The target is [ribosomal protein bS18]-alanine N-acetyltransferase from Haemophilus influenzae.

Target sequence: MSIISQIEACDFERLYEIEQQAHLVPWSFGTLKNNQGERYLNLKLIENNQIIGFAICQTVLDEATLFNIAILPTYQGCGFGKLLLGKLIFQLKEKGVQTLWLEVRESNSARFLYEKIGFNEVDIRKNYYPKPSGGRENAVVMACYL

Starting minibinder sequence: EREEIERQFDLQLFIAFLRFRIRLRQLFERFIRSGDGEDFGESLREIFERHEERLEIIIRHYAELLQ

Structure prediction before any mutation:
């Protein structure tokens, strides 16, 4: 039974656990905690009575930016990321947001999923993401008009 | 931690200026197509005012995080 609801302050330790497992270069705990407050629409996904995924989204007037989305590896490939992103888009539409932006590593195959959902590539930002092997790689900026 | 906050700031600036340029381009295209009207000046003012409002929000938010 899947439930999607807003992230609460008590959730951040669990979000950090998910973050460390889901991302190539994970955010720090401090970075996660900095991304909350009035200008955020942050969602958690609960399955089997535990948080298995989350999305961190900031709104600035009629624009929103998805800064982070994560699903525990053992739950990936099952449609949970699409479910979580779909709920986020629904809630942003209800708030009158016109565009949802994201930035993703050029090497990340999630770009193709985002395209299928309705995101379009807008620009490339050179050397924005650090690589685990050292050096940096490009970021692709994408937008979904709501 | 600081690097991610600065990355977010830079992305938000990028989005703000991109939206600004798009809105200016759209106004330019309308002007070419149908000529100048009384609402041209108001449209231009609205584009600048919204851009300023967006920048203030971004700068205040990220300056507080980096202090």

All structures here, and the effects of every sequence change, are computed predictions rather than measurements.

## Mutant 1: Q12I

The starting design is the first baseline. Its Q12, in helix 1, hydrogen bonds to target Q58 and rests against target F67. With Q12I, the binder is predicted to be on par with the baseline, so Q12 stays.

Isoleucine cannot make the hydrogen bond, but it packs against target T65 and F67. Nonpolar contact probably makes up for the lost polar one.

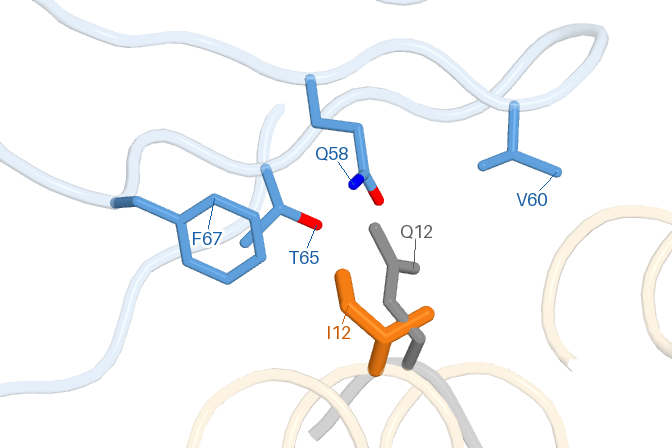
Q12I beside target Q58, V60, T65 and F67, with the old side chain gray, the new one orange and target residues blue. Throughout, dashed lines are the polar contacts of just the one model drawn; the text counts only contacts that most of the models share.

## Mutant 2: R7A

Binder R7, in helix 1, forms a salt bridge with target E103, lies against Y128 and Y129, and hydrogen bonds to Y129. R7A makes the modelled binder stick more tightly, and this mutant becomes the baseline.

Alanine only grazes target Y128. Elsewhere, binder E4 trades its hydrogen bond to target W27 for bonds to S28 and T31, while binder R19 and R23 lose polar links to target T99 and D62. Removing the long arginine may let the helix settle more comfortably, which would outweigh even a salt bridge.

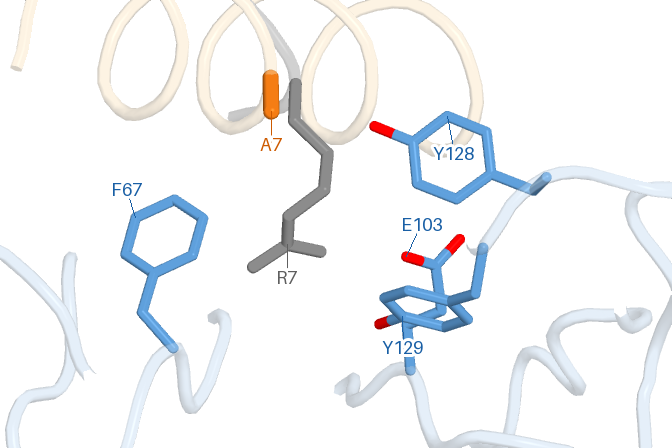
R7A with target F67, E103, Y128 and Y129.

## Mutant 3: Q8L

Binder Q8, in helix 1, sits against target W27 and F67 and hydrogen bonds to N35. Predicted affinity is essentially unaltered by Q8L, and the baseline keeps Q8.

Leucine retains both aromatic neighbours without the hydrogen bond, and the salt bridge from binder D10 to target R125 also disappears. Filling the space beside the rings seems to matter more than bonding to N35.

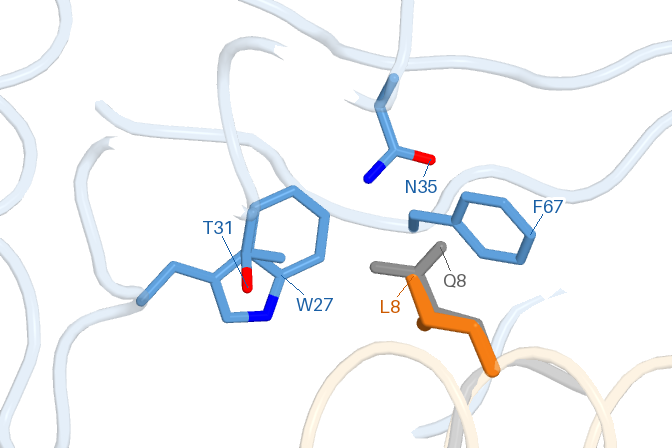
Q8L with target W27, T31, N35 and F67.

## Mutant 4: Q8D

The same glutamine, with its contacts to target W27, F67 and N35, now becomes aspartate. Q8D is predicted to give a far poorer binder than the baseline and is dropped.

The shorter side chain keeps only F67. Binder D10 again loses its salt bridge, but that was tolerated with leucine. More likely, the harm comes from losing W27 and placing a negative charge against an aromatic face, where shedding water is costly.

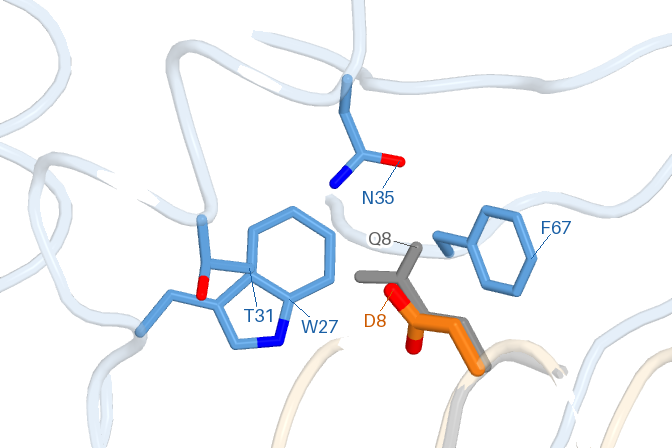
Q8D with target W27, T31, N35 and F67.

## Mutant 5: I15T

Binder I15, midway along helix 1, packs against target W101. With I15T, the binder is expected to hold the target less tightly, so isoleucine stays.

Threonine still touches W101, while binder L11 picks up target T65 and binder D10 loses target R125. Threonine is branched like isoleucine but smaller and polar, so it probably covers the indole ring less well.

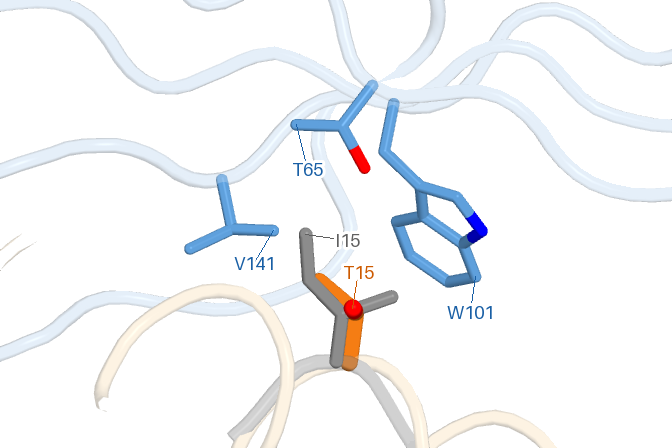
I15T with target T65, W101 and V141.

## Mutant 6: E4F + L11R

Both positions lie in helix 1. Binder E4 packs against target W27 and T31 and hydrogen bonds to S28 and T31, while binder L11 contacts target F67 and E103. Predicted affinity is compromised by E4F + L11R, and neither replacement is kept.

Phenylalanine touches target V25, W27 and T31 but makes no hydrogen bonds. Arginine keeps leucine's partners and adds a salt bridge to E103, while binder F14 slips off target D123. The lost hydrogen bonds or the charge beside F67 could be responsible, and the pair cannot tell us which.

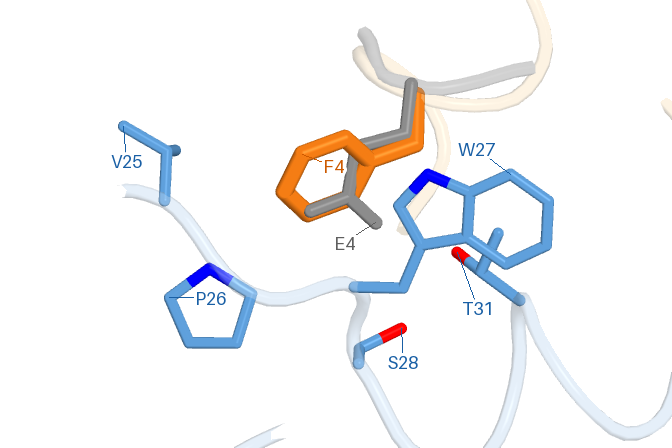
E4F with target V25, P26, W27, S28 and T31.

## Mutant 7: E53Q

Binder E53, in helix 2, leans on target L61. E53Q is predicted to bind about as well as the baseline and is not carried forward.

Glutamine only brushes L61, and binder E1 loses its hydrogen bond to target N34. The glutamate had no salt bridge to the target, which may explain why its charge is dispensable.

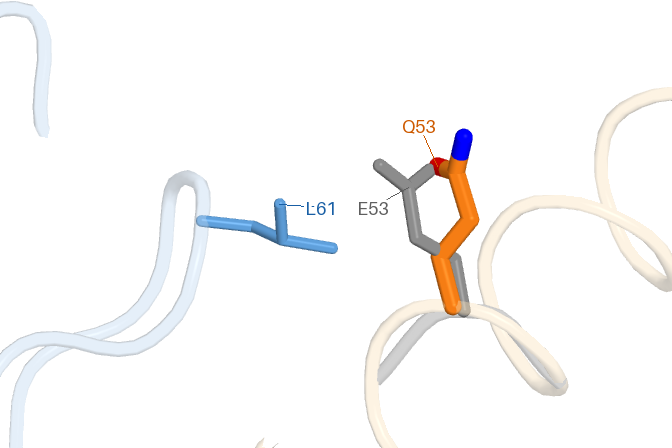
E53Q with target L61.

## Mutant 8: E1D + Y62F

Binder E1, at the N-terminus, touches target G30 and hydrogen bonds to N34 and, through the backbone, to T31. Binder Y62, in helix 2, packs against and hydrogen bonds to target Q58. E1D + Y62F loosens the predicted hold on the target, so the baseline stands.

Aspartate makes only glancing contact with target S28 and T31, as does phenylalanine with Q58 and F67. Binder E4 also loses a hydrogen bond to target S28, and binder L18 leaves target D123, although binder R23 gains a salt bridge to target E63. Shortening the acid and removing the tyrosine hydroxyl both plausibly cost polar anchors, but their shares are unknown.

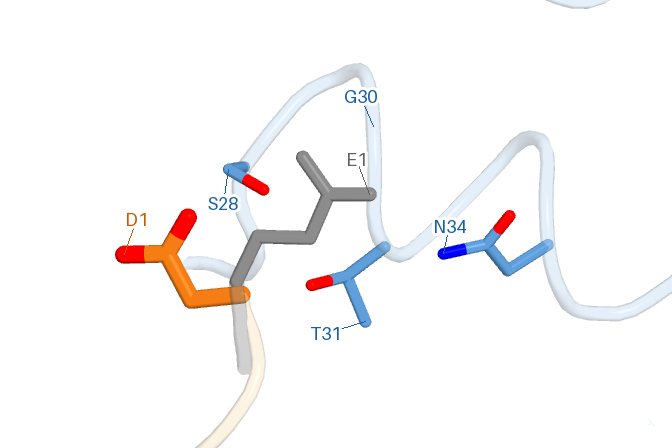
E1D with target S28, G30, T31 and N34.

## Mutant 9: E1S + R54M

Binder E1 again starts in contact with target G30, T31 and N34. Binder R54, in helix 2, forms salt bridges with target D62 and E63. Predicted affinity is improved by E1S + R54M, and both replacements enter the baseline.

Serine makes backbone hydrogen bonds with target S28 and T31. Methionine packs against target V60, L61 and E63, and binder R50 now touches L61 too. A flexible nonpolar side chain may suit this patch better than arginine, whose salt bridges must compete with water. Serine may equally help seat the N-terminus, so neither earns the credit alone.

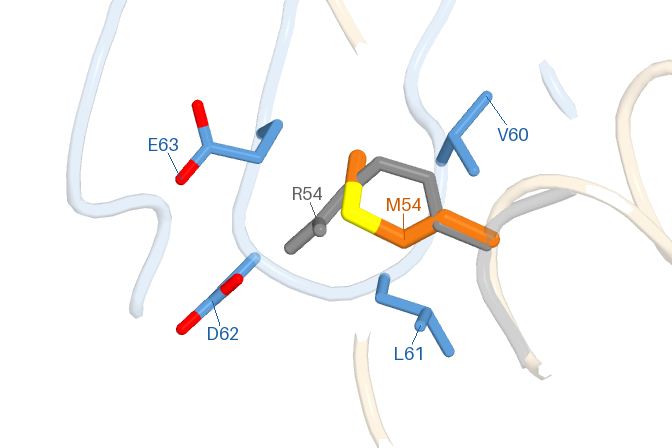
R54M with target V60, L61, D62 and E63.

## Mutant 10: L65V

Binder L65, near the end of helix 2, rests on target N34. L65V is predicted to match the baseline, which keeps its leucine.

The shorter valine hardly reaches N34. This suggests that the contact, between a nonpolar side chain and a polar amide, contributes little.

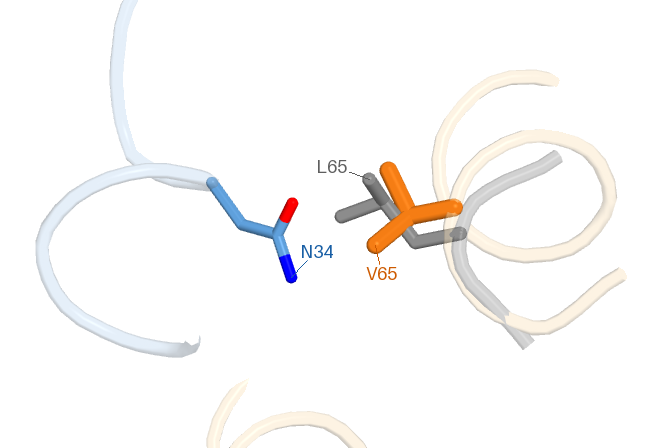
L65V with target N34.

## Mutant 11: A7V + I15P

In helix 1, binder A7 skims target Y128 and binder I15 lies against target W101. A7V + I15P makes the modelled binder stick far less tightly, and both replacements are discarded.

Valine finds no stable partner, and proline leaves W101 and only grazes target E103. Binder L11 and R19 gain contacts with target Y128 and W101, respectively, but binder S1 loses its backbone hydrogen bonds and binder E4 comes off target W27. Proline lacks the backbone NH that a helix needs, so distortion of helix 1 is a likely cause, though valine may contribute.

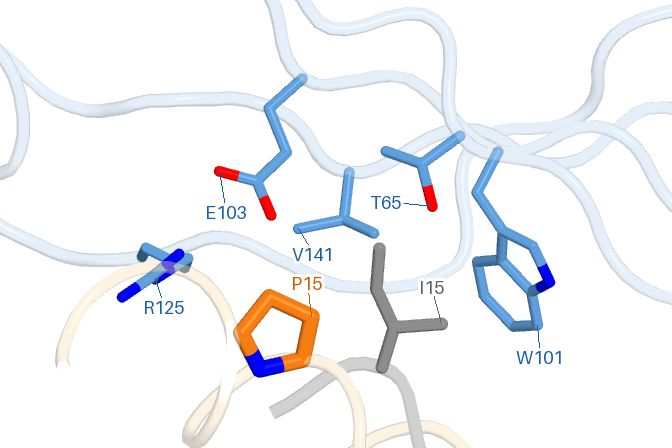
I15P with target T65, W101, E103, R125 and V141.

## Mutant 12: E4Q + Q12L

In this baseline, binder E4 packs against target W27 and T31 and hydrogen bonds to S28 and T31. Binder Q12 hydrogen bonds to target Q58 and T65 and touches F67. Predicted affinity hardly moves with E4Q + Q12L, and the pair is not adopted.

Q4 keeps the packing and bonds to target T31 and the backbone of P26 and S28. L12 packs against target T65 and F67, while binder H61 loses its bond to target Q58. As with Q12I, packing appears able to stand in for hydrogen bonding, although the two replacements could be offsetting each other.

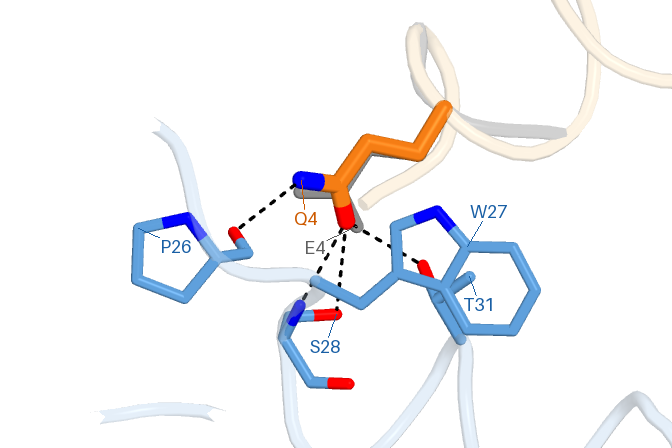
E4Q with target P26, W27, S28 and T31.

## Mutant 13: E4Q

Here binder E4, in contact with target W27, S28 and T31, is replaced alone. E4Q is predicted to be level with the baseline, so glutamate stays.

Glutamine makes the same contacts as in the previous mutant. Position 4 therefore seems to call for this shape and hydrogen bonding ability, with the charge optional. The result also suggests that Q12L was close to neutral.

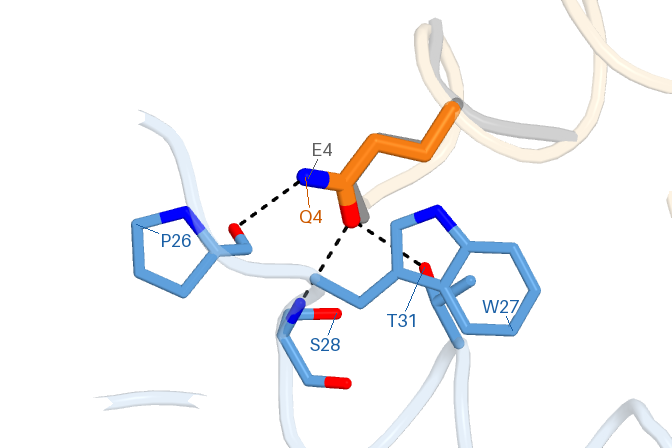
E4Q as a single replacement, with target P26, W27, S28 and T31.

## Mutant 14: F14H

Binder F14, in helix 1, covers target D123, R125 and V141. With F14H, the binder is expected to hold on much as before, and the baseline is unchanged.

Histidine stays against R125 and hydrogen bonds to D123, but gives up V141. Nearby, binder L18 loses target V122, binder R21 loses its salt bridge to D123, and binder R19 gains a hydrogen bond to target T99. This partly charged surface apparently accepts either ring, with polar contact offsetting lost packing.

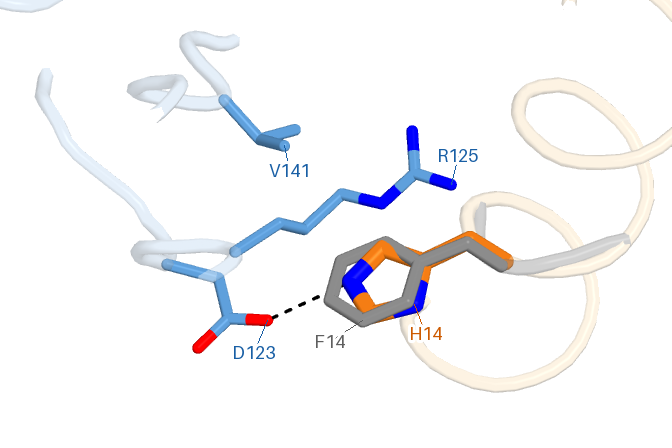
F14H with target D123, R125 and V141.

## Mutant 15: L18I + R23Q

In helix 1, binder L18 packs against target W101, V122 and D123, and binder R23 forms a salt bridge with target E63. Predicted affinity remains about the same with L18I + R23Q, and neither is retained.

Isoleucine keeps W101 and D123 and exchanges V122 for V141, while glutamine has no lasting contact with the target. Unless the effects cancel, either aliphatic side chain serves at position 18 and the salt bridge adds little.

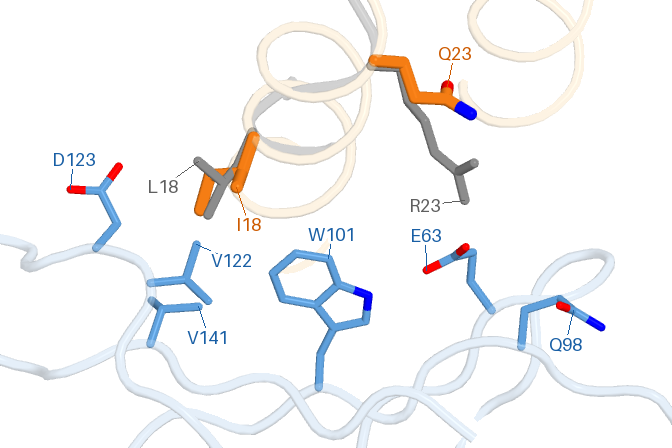
L18I + R23Q with target E63, Q98, W101, V122, D123 and V141.

## Mutant 16: R21K

Binder R21, in helix 1, forms a salt bridge with target D123. R21K is predicted to bind comparably to the baseline, so arginine stays.

Lysine keeps the positive charge but makes no consistent contact with the target. This salt bridge, also lost with F14H, appears to be expendable.

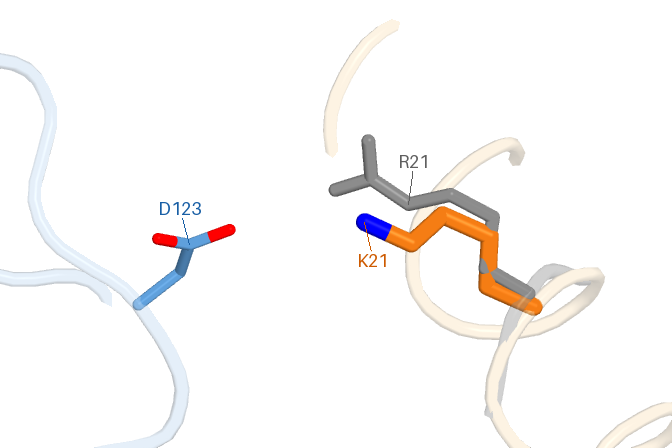
R21K with target D123.

## What the target wants

The best design carries E1S + R7A + R54M. It is predicted to bind far better than the starting design, with a confidently modelled interface.

Final sequence: SREEIEAQFDLQLFIAFLRFRIRLRQLFERFIRSGDGEDFGESLREIFERHEEMLEIIIRHYAELLQ

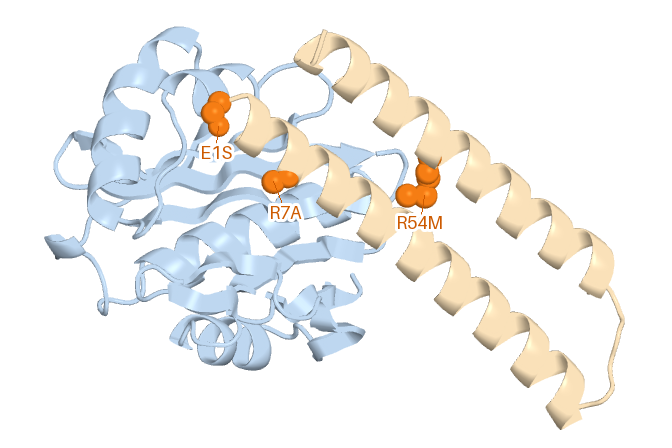
The final complex, with the target pale blue, the binder pale orange and side chains that differ from the start as orange spheres.

The predictions favor an unbroken helix 1 laid against the target's aromatic residues. Binder position 8 does well with glutamine or leucine reaching target W27 and F67, and position 15 with a substantial nonpolar side chain, isoleucine, on target W101. Position 7 does better with alanine than arginine. Position 4 takes glutamate or glutamine, hydrogen bonding around target S28 and T31. There is more freedom at position 12 (glutamine, isoleucine or leucine), position 14 (phenylalanine or histidine) and position 18 (leucine or isoleucine).

On helix 2, the predictions favor methionine at position 54 against target V60 and L61, together with serine at the binder's N-terminus. Binder L11 and Y62 are sensible to keep, although each was changed only as part of a pair. Binder positions 21, 23, 53 and 65 appear to carry little weight.

The replacements to avoid, on these predictions, are aspartate at position 8, threonine at position 15, and the pairs E4F + L11R, E1D + Y62F and A7V + I15P, with the proline the chief suspect in the last. Salt bridges are a poor guide here, since both predicted gains came in mutants that gave them up.